The target is a putative lactose-specific phosphotransferase enzyme IIA component from Amygdalobacter, possibly one domain of it.

Target sequence: MDDLELIFCQIIAQAGTAKSNYIEAMRCAREADFAKAESLINEANPAFMKAHEAHRELLVKEADGEKIPFSLLLMHAEDQLNSAEIFKTISEETLATMCTLLAKK

Starting minibinder sequence: SSSRLRSLRRLRRNLQIAMLKYIIEVLRKMLKKAEKEQKKNGGNDPKIKKKIKQIKAIIAELEQNLERAKRQQ

Modelled complex:
């Protein structure tokens, strides 16, 4: 029980850190600070990967026959991980779009 | 210029902050339990020591998330 809740909290913590960096990267891309935008995406990616690694641990436990009980904390962890994945994609696309548009001198 | 949009953003910020505070409190209770268990074992159980370190790291990460939520939204 404590071990499962710890995994949920790890997902939430790392997803939150990733999202903050992805959002800030998009702000930097809007200001044409592409070096900083790329740096922020690179800083977000390890936290994103840690969130996914923790989530994979839950999938392995369920595949091994462990019942993962439903809880609001689990649902929040799933929600925050999905949100982080969306912001990752959007921040990468935003940076690429801004780079393409501003390369048209 | 849109006070309605600012009000919705403030509501979302407040809900995010409340959830982060709740999760931190869950972890603080878990930490207190683990520290009590460590005292029973004389502070030498490496599994409990590792768990305490992990809980503290997650709390620190969430506290950073909480501070960012208070400032940015």
């Amino acid at each position: 029980m404590d071990d499962l809740e710890l995994i949920f909290c790890q997902i939430i913590a790392q997803a939150g850190t990733a999202k903050s960096n992805y959002i800030e990267a998009m702000r930097c891309a809007r200001e044409a600070d592409f070096a900083k935008a790329e740096s922020l995406i690179n800083e977000a990616n390890p936290a994103f990967m840690k969130a996914h690694e923790a989530h994979r641990e839950l999938l392995v436990k369920e595949a091994d026959g462990e019942k993962i009980p439903f809880s609001l904390l689990l649902m929040h962890a799933e929600d925050q991980l999905n949100s982080a994945e969306i912001f990752k994609t959007i921040s990468e696309e935003t940076l690429a779009t801004m780079c393409t548009l501003l390369a048209k001198k | 210029s849109s006070s309605r949009l600012r009000s919705l953003r403030r509501l979302r910020r407040n809900l995010q902050i409340a959830m982060l505070k709740y999760i931190i409190e869950v972890l603080r209770k878990m930490l207190k339990k683990a520290e009590k268990e460590q005292k029973k074992n004389g502070g030498n159980d490496p599994k409990i020591k590792k768990k305490i370190k992990q809980i503290k790291a997650i709390i620190a990460e969430l506290e950073q998330n909480l501070e960012r939520a208070k400032r940015q939204q």

Nothing here is measured in a lab: the structures are predicted, and each outcome is judged from a computed score for the interface.

## Design 1: position 61

The starting binder is the first template, the best design so far on which replacements are made. In its second helix, p.Glu61Val replaces a glutamate that rests against the target's Ala13 and hydrogen-bonds to Thr17. The design ranks about level and is not kept. Valine retains the Ala13 contact without the hydrogen bond, and the binder's Asn65 loses its bond to the target's Thr17 backbone. Neither bond appears essential.

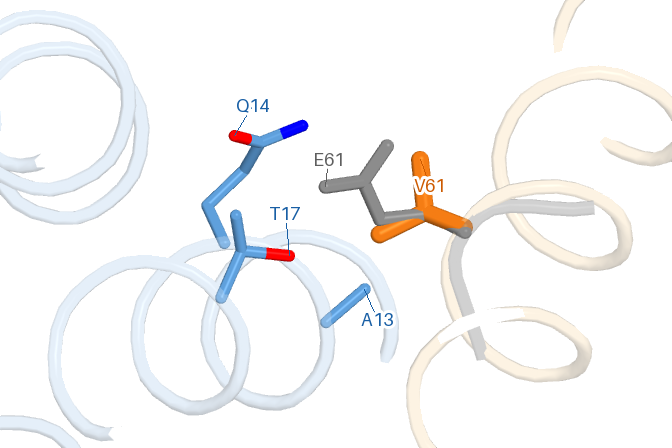
p.Glu61Val near target Ala13, Gln14 and Thr17, with the old side chain gray, the new one orange and target residues blue. In every panel, a dashed line is a polar contact in that particular model; the discussion ignores those that don't recur across predictions.

## Design 2: position 62

The binder's neighboring Leu62 also lies against the target's Ala13, and p.Leu62Trp greatly enlarges it. This design scores far below the template and is dropped. No reliable binding arrangement is predicted, plausibly because the indole ring cannot fit so close to the target helix.

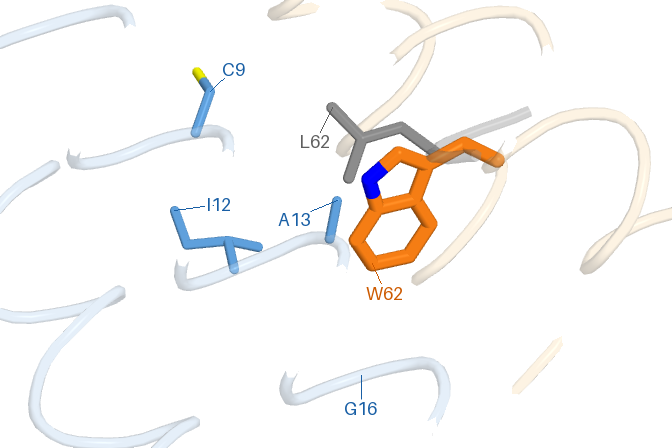
p.Leu62Trp with target Cys9, Ile12, Ala13 and Gly16.

## Design 3: positions 19, 58, 61 and 72

Here p.Met19Ser, p.Ile58Tyr, p.Glu61Asn and p.Gln72Tyr come together. On the target, the old methionine touches His76, the isoleucine covers Leu6, Cys9 and Gln10, the glutamate meets Ala13 and Thr17, and the glutamine, in a loop, grazes Arg27.

The result is far inferior by the score and is discarded. The prediction cannot place the binder with confidence. Lost nonpolar contact at 19 and crowding at 58 are both possible causes.

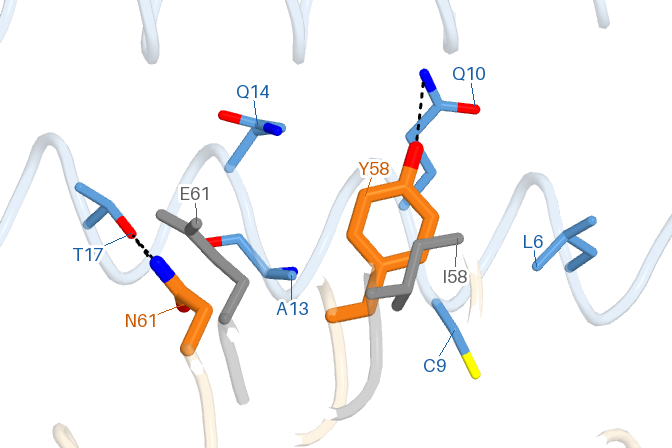
p.Ile58Tyr and p.Glu61Asn with target Leu6, Cys9, Gln10, Ala13 and Thr17.

## Design 4: position 23

In the binder's first helix, p.Ile23Val trims a methyl group from a side chain touching the target's Cys9, Ile12 and Leu73. This design is expected to be a stronger binder and becomes the template.

Valine keeps Cys9 and Ile12 but gives up Leu73. The binder also loses the Lys51 salt bridge to target Asp2 and the Asn65 bond to the target's Thr17 backbone. These losses do not explain the gain, though a smaller side chain may let the helices seat more comfortably.

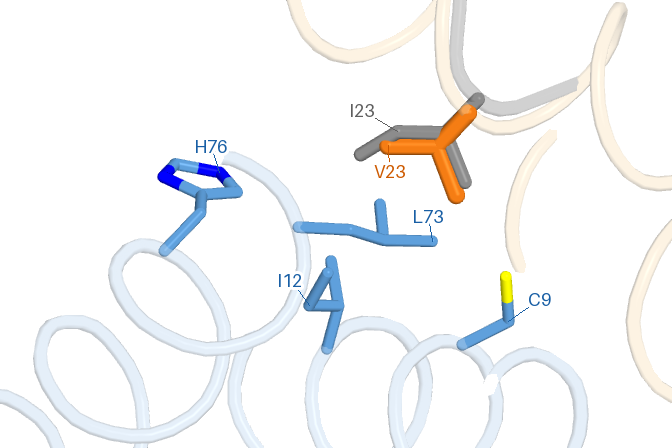
p.Ile23Val with target Cys9, Ile12, Leu73 and His76.

## Design 5: positions 54 and 68

The replacements p.Gln54Val and p.Arg68Leu make the second helix less polar. The glutamine leans on the target's Leu6, while the arginine only brushes its Thr17 and Ser20. The pair ranks lower and is set aside.

Val54 still meets Leu6, Leu68 only skims Ser20, and the binder's Lys51 regains its bridge to target Asp2. Leucine may suit this polar patch poorly, but neither replacement is tested alone.

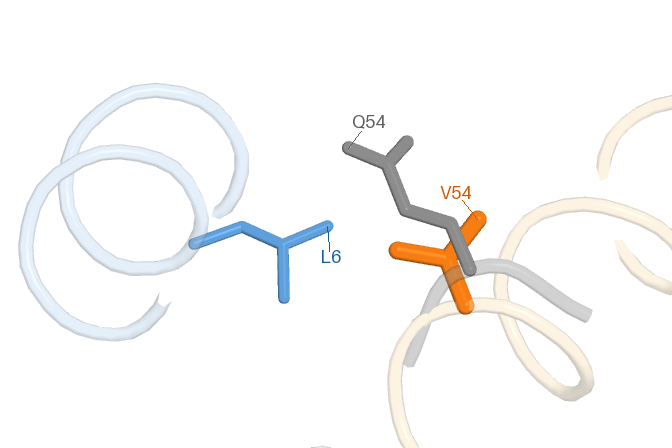
p.Gln54Val beside target Leu6.

## Design 6: positions 22 and 61

With p.Tyr22Phe and p.Glu61Asp, the binder loses a hydroxyl from a ring grazing the target's Leu73 and shortens the acid that reaches its Ala13 and Thr17. The design scores below the template, which stays.

Phe22 makes the same faint contact. Asp61 bonds to target Gln14 instead of its former partners, and the binder's Met30 leaves target Asp2. Losing the Ala13 contact may matter, as may aspartate's poor helix propensity.

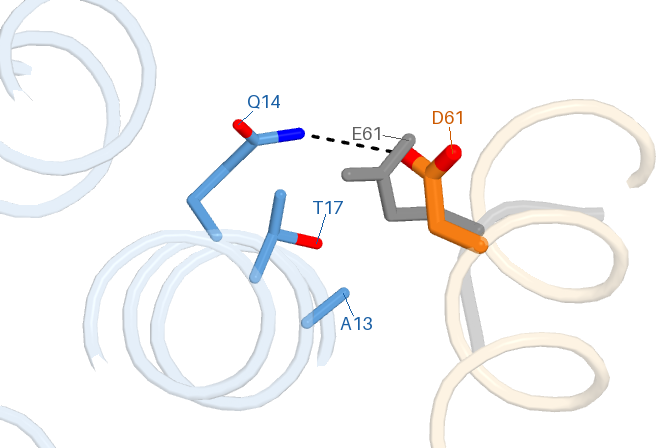
p.Glu61Asp with target Ala13, Gln14 and Thr17.

## Design 7: positions 26 and 54

In p.Val26Ile and p.Gln54Glu, the outgoing valine sits just within reach of the target's Glu5, Cys9 and Leu73, and the glutamine lies against its Leu6. The ranking hardly moves, and neither is kept. Ile26 meets Leu73 more fully and Glu54 stays on Leu6, but the binder's Met30 loses target Asp2, so gains and losses may cancel.

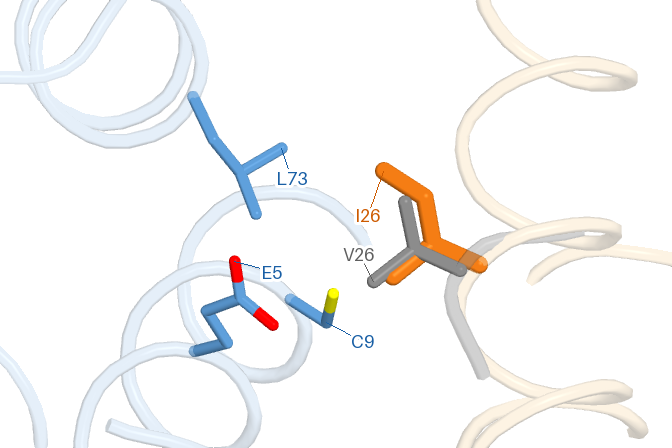
p.Val26Ile with target Glu5, Cys9 and Leu73.

## Design 8: position 61

The replacement p.Glu61Lys reverses the charge of the residue contacting the target's Ala13 and Thr17. It scores on a par with the template and is not adopted.

Lysine lies along Ala13 and Gln14. Elsewhere, binder Lys51 bridges to target Asp2, binder Arg68 bonds to target Asn21, and binder Asn65 loses contact with target Gly16. Covering Ala13 seems to matter more at 61 than charge does.

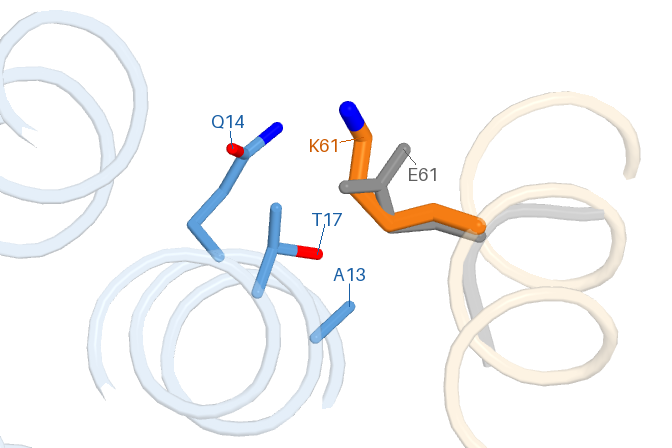
p.Glu61Lys with target Ala13, Gln14 and Thr17.

## Design 9: positions 27, 30, 55 and 61

This design combines p.Leu27Asn, p.Met30Leu, p.Ile55Gly and p.Glu61Arg. On the target, the leucine touches Cys9, the methionine spans Asp2, Glu5 and Leu6, the isoleucine brushes Leu6, and the glutamate meets Ala13 and Thr17. A much weaker binder is predicted, so the template stands.

Asn27 stays on Cys9, Leu30 loses Leu6, and Gly55 remains marginal. Arg61 contacts Ala13 and Gln14 and bonds to Thr17, while binder Leu62 loses target Ile12. Thinner nonpolar packing and a helix-weakening glycine are plausible causes.

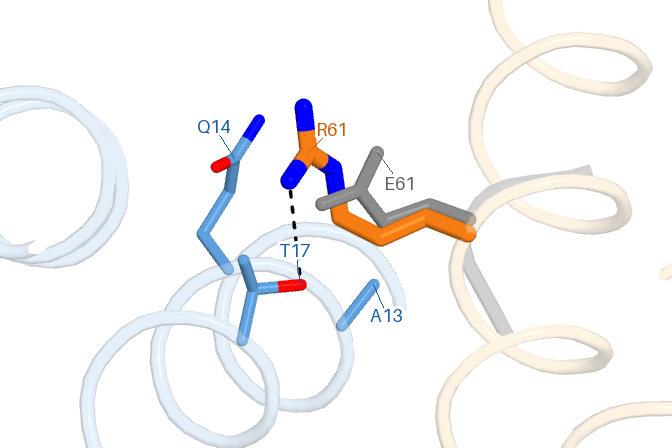
p.Glu61Arg with target Ala13, Gln14 and Thr17.

## Design 10: positions 19 and 64

The pair p.Met19Trp and p.Gln64Lys replaces a methionine resting on the target's His76 and a glutamine with no lasting target contact. Superior by the score, this design takes over as the template.

Tryptophan reaches target Leu72 as well as His76, while Lys64 stays clear of the target. The broad ring is the likelier contributor, although the two replacements are not separated.

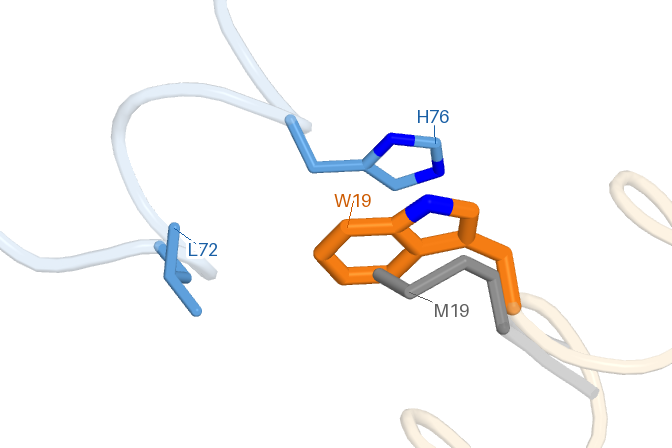
p.Met19Trp with target Leu72 and His76.

## Design 11: positions 26, 54, 58 and 65

The replacements are p.Val26Leu, p.Gln54Arg, p.Ile58Gln and p.Asn65Asp. On the target, the valine grazes Glu5, Cys9 and Leu73, the glutamine touches Leu6, and the isoleucine covers Leu6, Cys9 and Gln10. The asparagine sits against Gly16 and hydrogen-bonds to Thr17 and the Ala13 backbone.

The design ranks far lower and is abandoned, with no dependable model of the complex. Aspartate cannot donate a hydrogen bond to a backbone carbonyl as asparagine can, which is one possible cause among several.

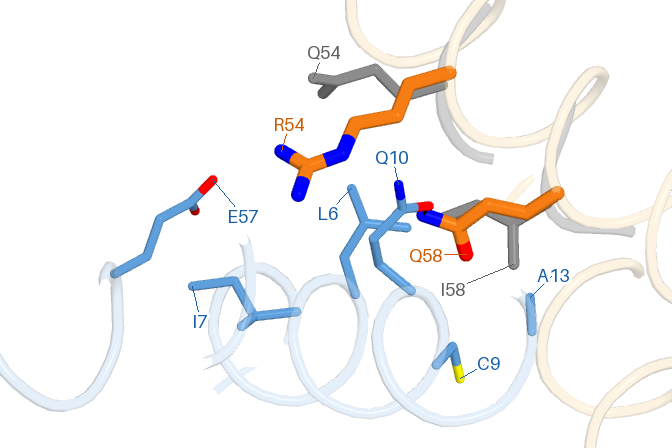
p.Ile58Gln and p.Gln54Arg with target residues including Leu6, Cys9, Gln10 and Ala13.

## Design 12: positions 58 and 62

Together, p.Ile58Leu and p.Leu62Ala alter one turn of the second helix. The isoleucine covers the target's Leu6, Cys9 and Gln10, and the leucine its Ile12 and Ala13. This design is expected to be a weaker binder and is not kept.

Leu58 retains only Gln10, and Ala62 has no persistent contact. Binder Tyr22, Val26 and Lys51 settle against target Leu73, Cys9 and Leu6 respectively, while binder Met30 leaves target Asp2. The new contacts apparently cannot offset a hollowed-out center.

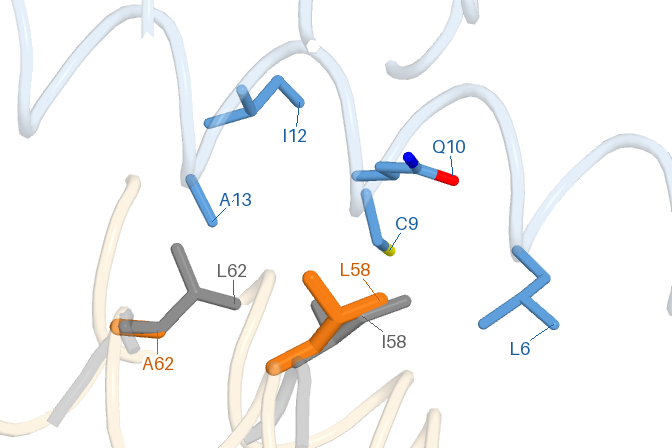
p.Ile58Leu and p.Leu62Ala with target Leu6, Cys9, Gln10, Ile12 and Ala13.

## Design 13: positions 20, 29, 58 and 61

This design carries p.Leu20Tyr, p.Lys29Arg, p.Ile58Thr and p.Glu61Val. The leucine and lysine have no regular target partner. The isoleucine covers the target's Leu6, Cys9 and Gln10, and the glutamate meets its Ala13 and Thr17. The combination scores above the template, and all four replacements are carried forward.

Tyr20 brushes target Ile12 and Gly16, while Arg29 remains out of contact. Thr58 keeps Cys9 and Gln10, and Val61 keeps Ala13. Binder Ile55 now rests on target Leu6, and binder Arg68 meets target Ser20 and bonds to Asn21, though binder Leu62 loses target Ile12. The helix may seat better overall. Val61 alone was neutral earlier, and no single replacement can take the credit.

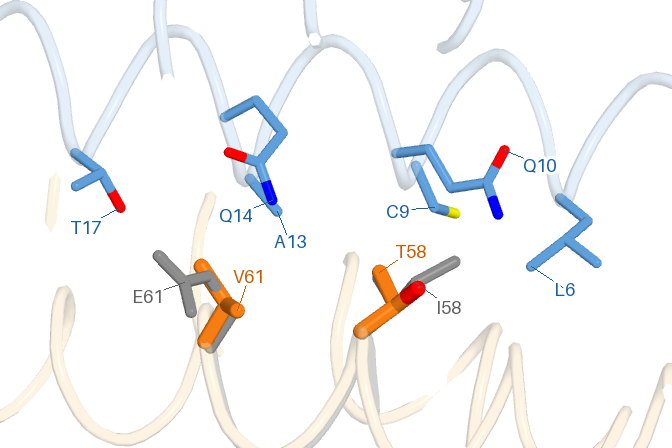
p.Ile58Thr and p.Glu61Val with target Leu6, Cys9, Gln10, Ala13 and Thr17.

## Design 14: positions 33 and 36

In the first helix, p.Lys33Glu and p.Lys36Ala remove a salt bridge to the target's Asp2 and a lysine with no steady partner. The score is essentially unchanged, and the template stays. Ala36 makes no contact, and Glu33 puts a like charge near Asp2. Water may screen the repulsion at this edge of the interface.

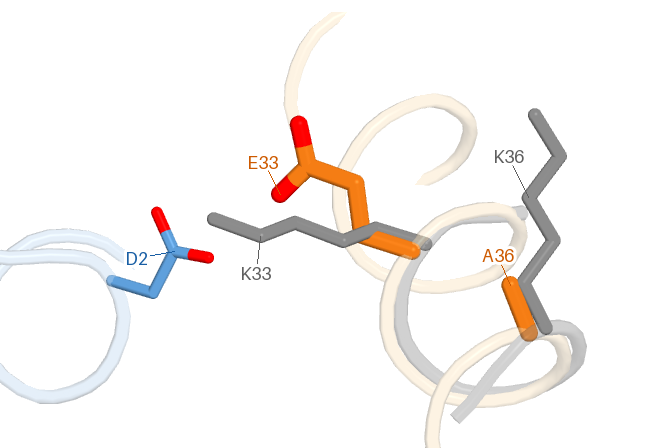
p.Lys33Glu and p.Lys36Ala with target Asp2.

## Design 15: positions 22, 26, 51 and 65

Here the replacements are p.Tyr22Asp, p.Val26Leu, p.Lys51Met and p.Asn65Glu. On the target, the tyrosine grazes Leu73, and the valine Glu5, Cys9 and Leu73. The lysine bridges to Asp3, and the asparagine bonds to Thr17 and the Ala13 backbone. The design falls far below the template and is dropped.

Asp22 loses contact, Leu26 stays marginal, Met51 only skims Asp3 and Leu6, and binder Val23 leaves target Ile12. Glu65 lies against Gly16 and bonds to Thr17 and Ser20, but no longer to the Ala13 backbone. That lost bond may contribute, as may the lost salt bridge.

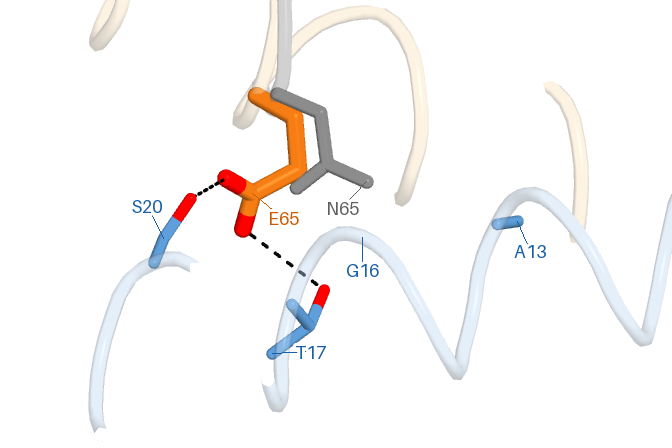
p.Asn65Glu with target Ala13, Gly16, Thr17 and Ser20.

## Design 16: positions 8 and 40

Both p.Leu8Ile and p.Lys40Ala replace first-helix residues that have no lasting target contact. The design ranks alongside the template and is not kept. The new residues also stay off the target, which probably explains the indifference.

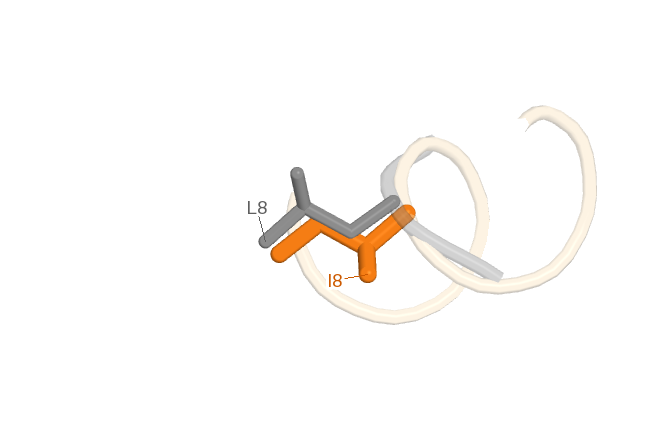
p.Leu8Ile, with no target residue near enough to draw.

## Design 17: position 71

Late in the second helix, p.Arg71Ala removes an arginine without a steady target partner. Predicted binding is about the same, and the template is retained. Alanine makes no contact either, so this charge appears dispensable.

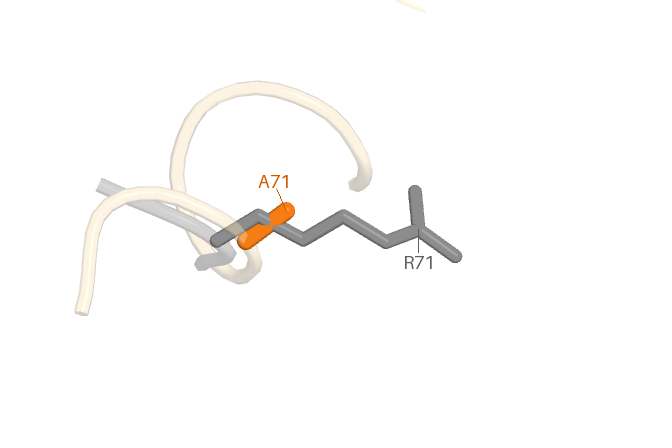
p.Arg71Ala, with no target residue within drawing range.

## Design 18: positions 61 and 72

The pair p.Val61Ile and p.Gln72Glu changes a valine on the target's Ala13 and a loop glutamine grazing its Arg27. The two designs score about equally, so the template remains. Ile61 keeps Ala13. Glu72 forms a salt bridge with Arg27 but also approaches the target's Glu24, and attraction and repulsion may cancel.

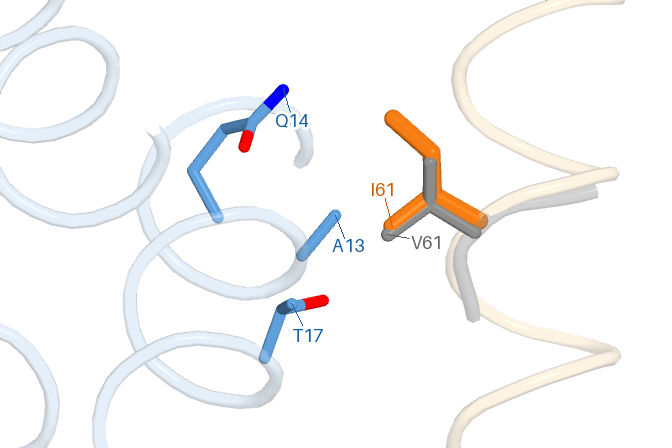
p.Val61Ile with target Ala13, Gln14 and Thr17.

## Design 19: positions 65 and 68

In p.Asn65Phe and p.Arg68Lys, the outgoing asparagine bonds to the target's Thr17 and Ala13 backbone, and the arginine rests on its Ser20 and bonds to Asn21. The design is far inferior by the score and is not kept.

Phe65 covers Gly16, Thr17 and Ser20 without hydrogen bonds, while Lys68 bonds to Ser20 instead of Asn21. Added nonpolar surface seems a poor substitute for the original polar contacts.

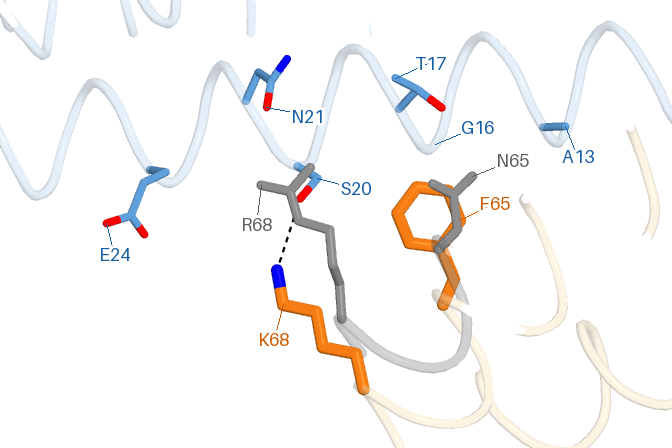
p.Asn65Phe and p.Arg68Lys with target Ala13, Gly16, Thr17, Ser20 and Asn21.

## What the predictions favor

Design 13 is the best overall, ranking far higher than the start with a confidently predicted interface. It carries p.Met19Trp, p.Leu20Tyr, p.Ile23Val, p.Lys29Arg, p.Ile58Thr, p.Glu61Val and p.Gln64Lys.

Final sequence: SSSRLRSLRRLRRNLQIAWYKYVIEVLRRMLKKAEKEQKKNGGNDPKIKKKIKQIKATIAVLEKNLERAKRQQ

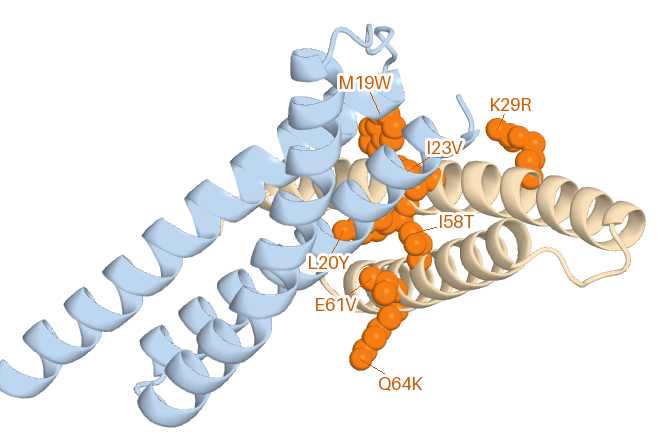
The final complex, with the target pale blue, the binder pale orange and side chains differing from the start as orange spheres.

The predictions favor a close, largely nonpolar fit along the target helix bearing Leu6, Cys9, Ile12 and Ala13. On the binder's first helix, valine is preferred to isoleucine at 23, with Leu27 and Met30 continuing the contact. Tryptophan at 19, against target Leu72 and His76, is favored as part of a pair.

On the second helix, Ile55 covers target Leu6. Position 58 appears to suit a compact, beta-branched side chain, threonine or isoleucine, and 62 a medium-sized leucine. Position 61 accepts varied side chains that cover target Ala13.

The polar end of the site appears to want binder Asn65, bonded to target Thr17 and the Ala13 backbone, and binder Arg68, reaching target Ser20 and Asn21. Every design replacing either ranks lower, although each also carries other replacements. Peripheral charges at binder positions 33 and 72 seem to matter little. The predictions argue against bulk at 62, hollowing out the center, and giving up the hydrogen bonds of Asn65 for mere added surface.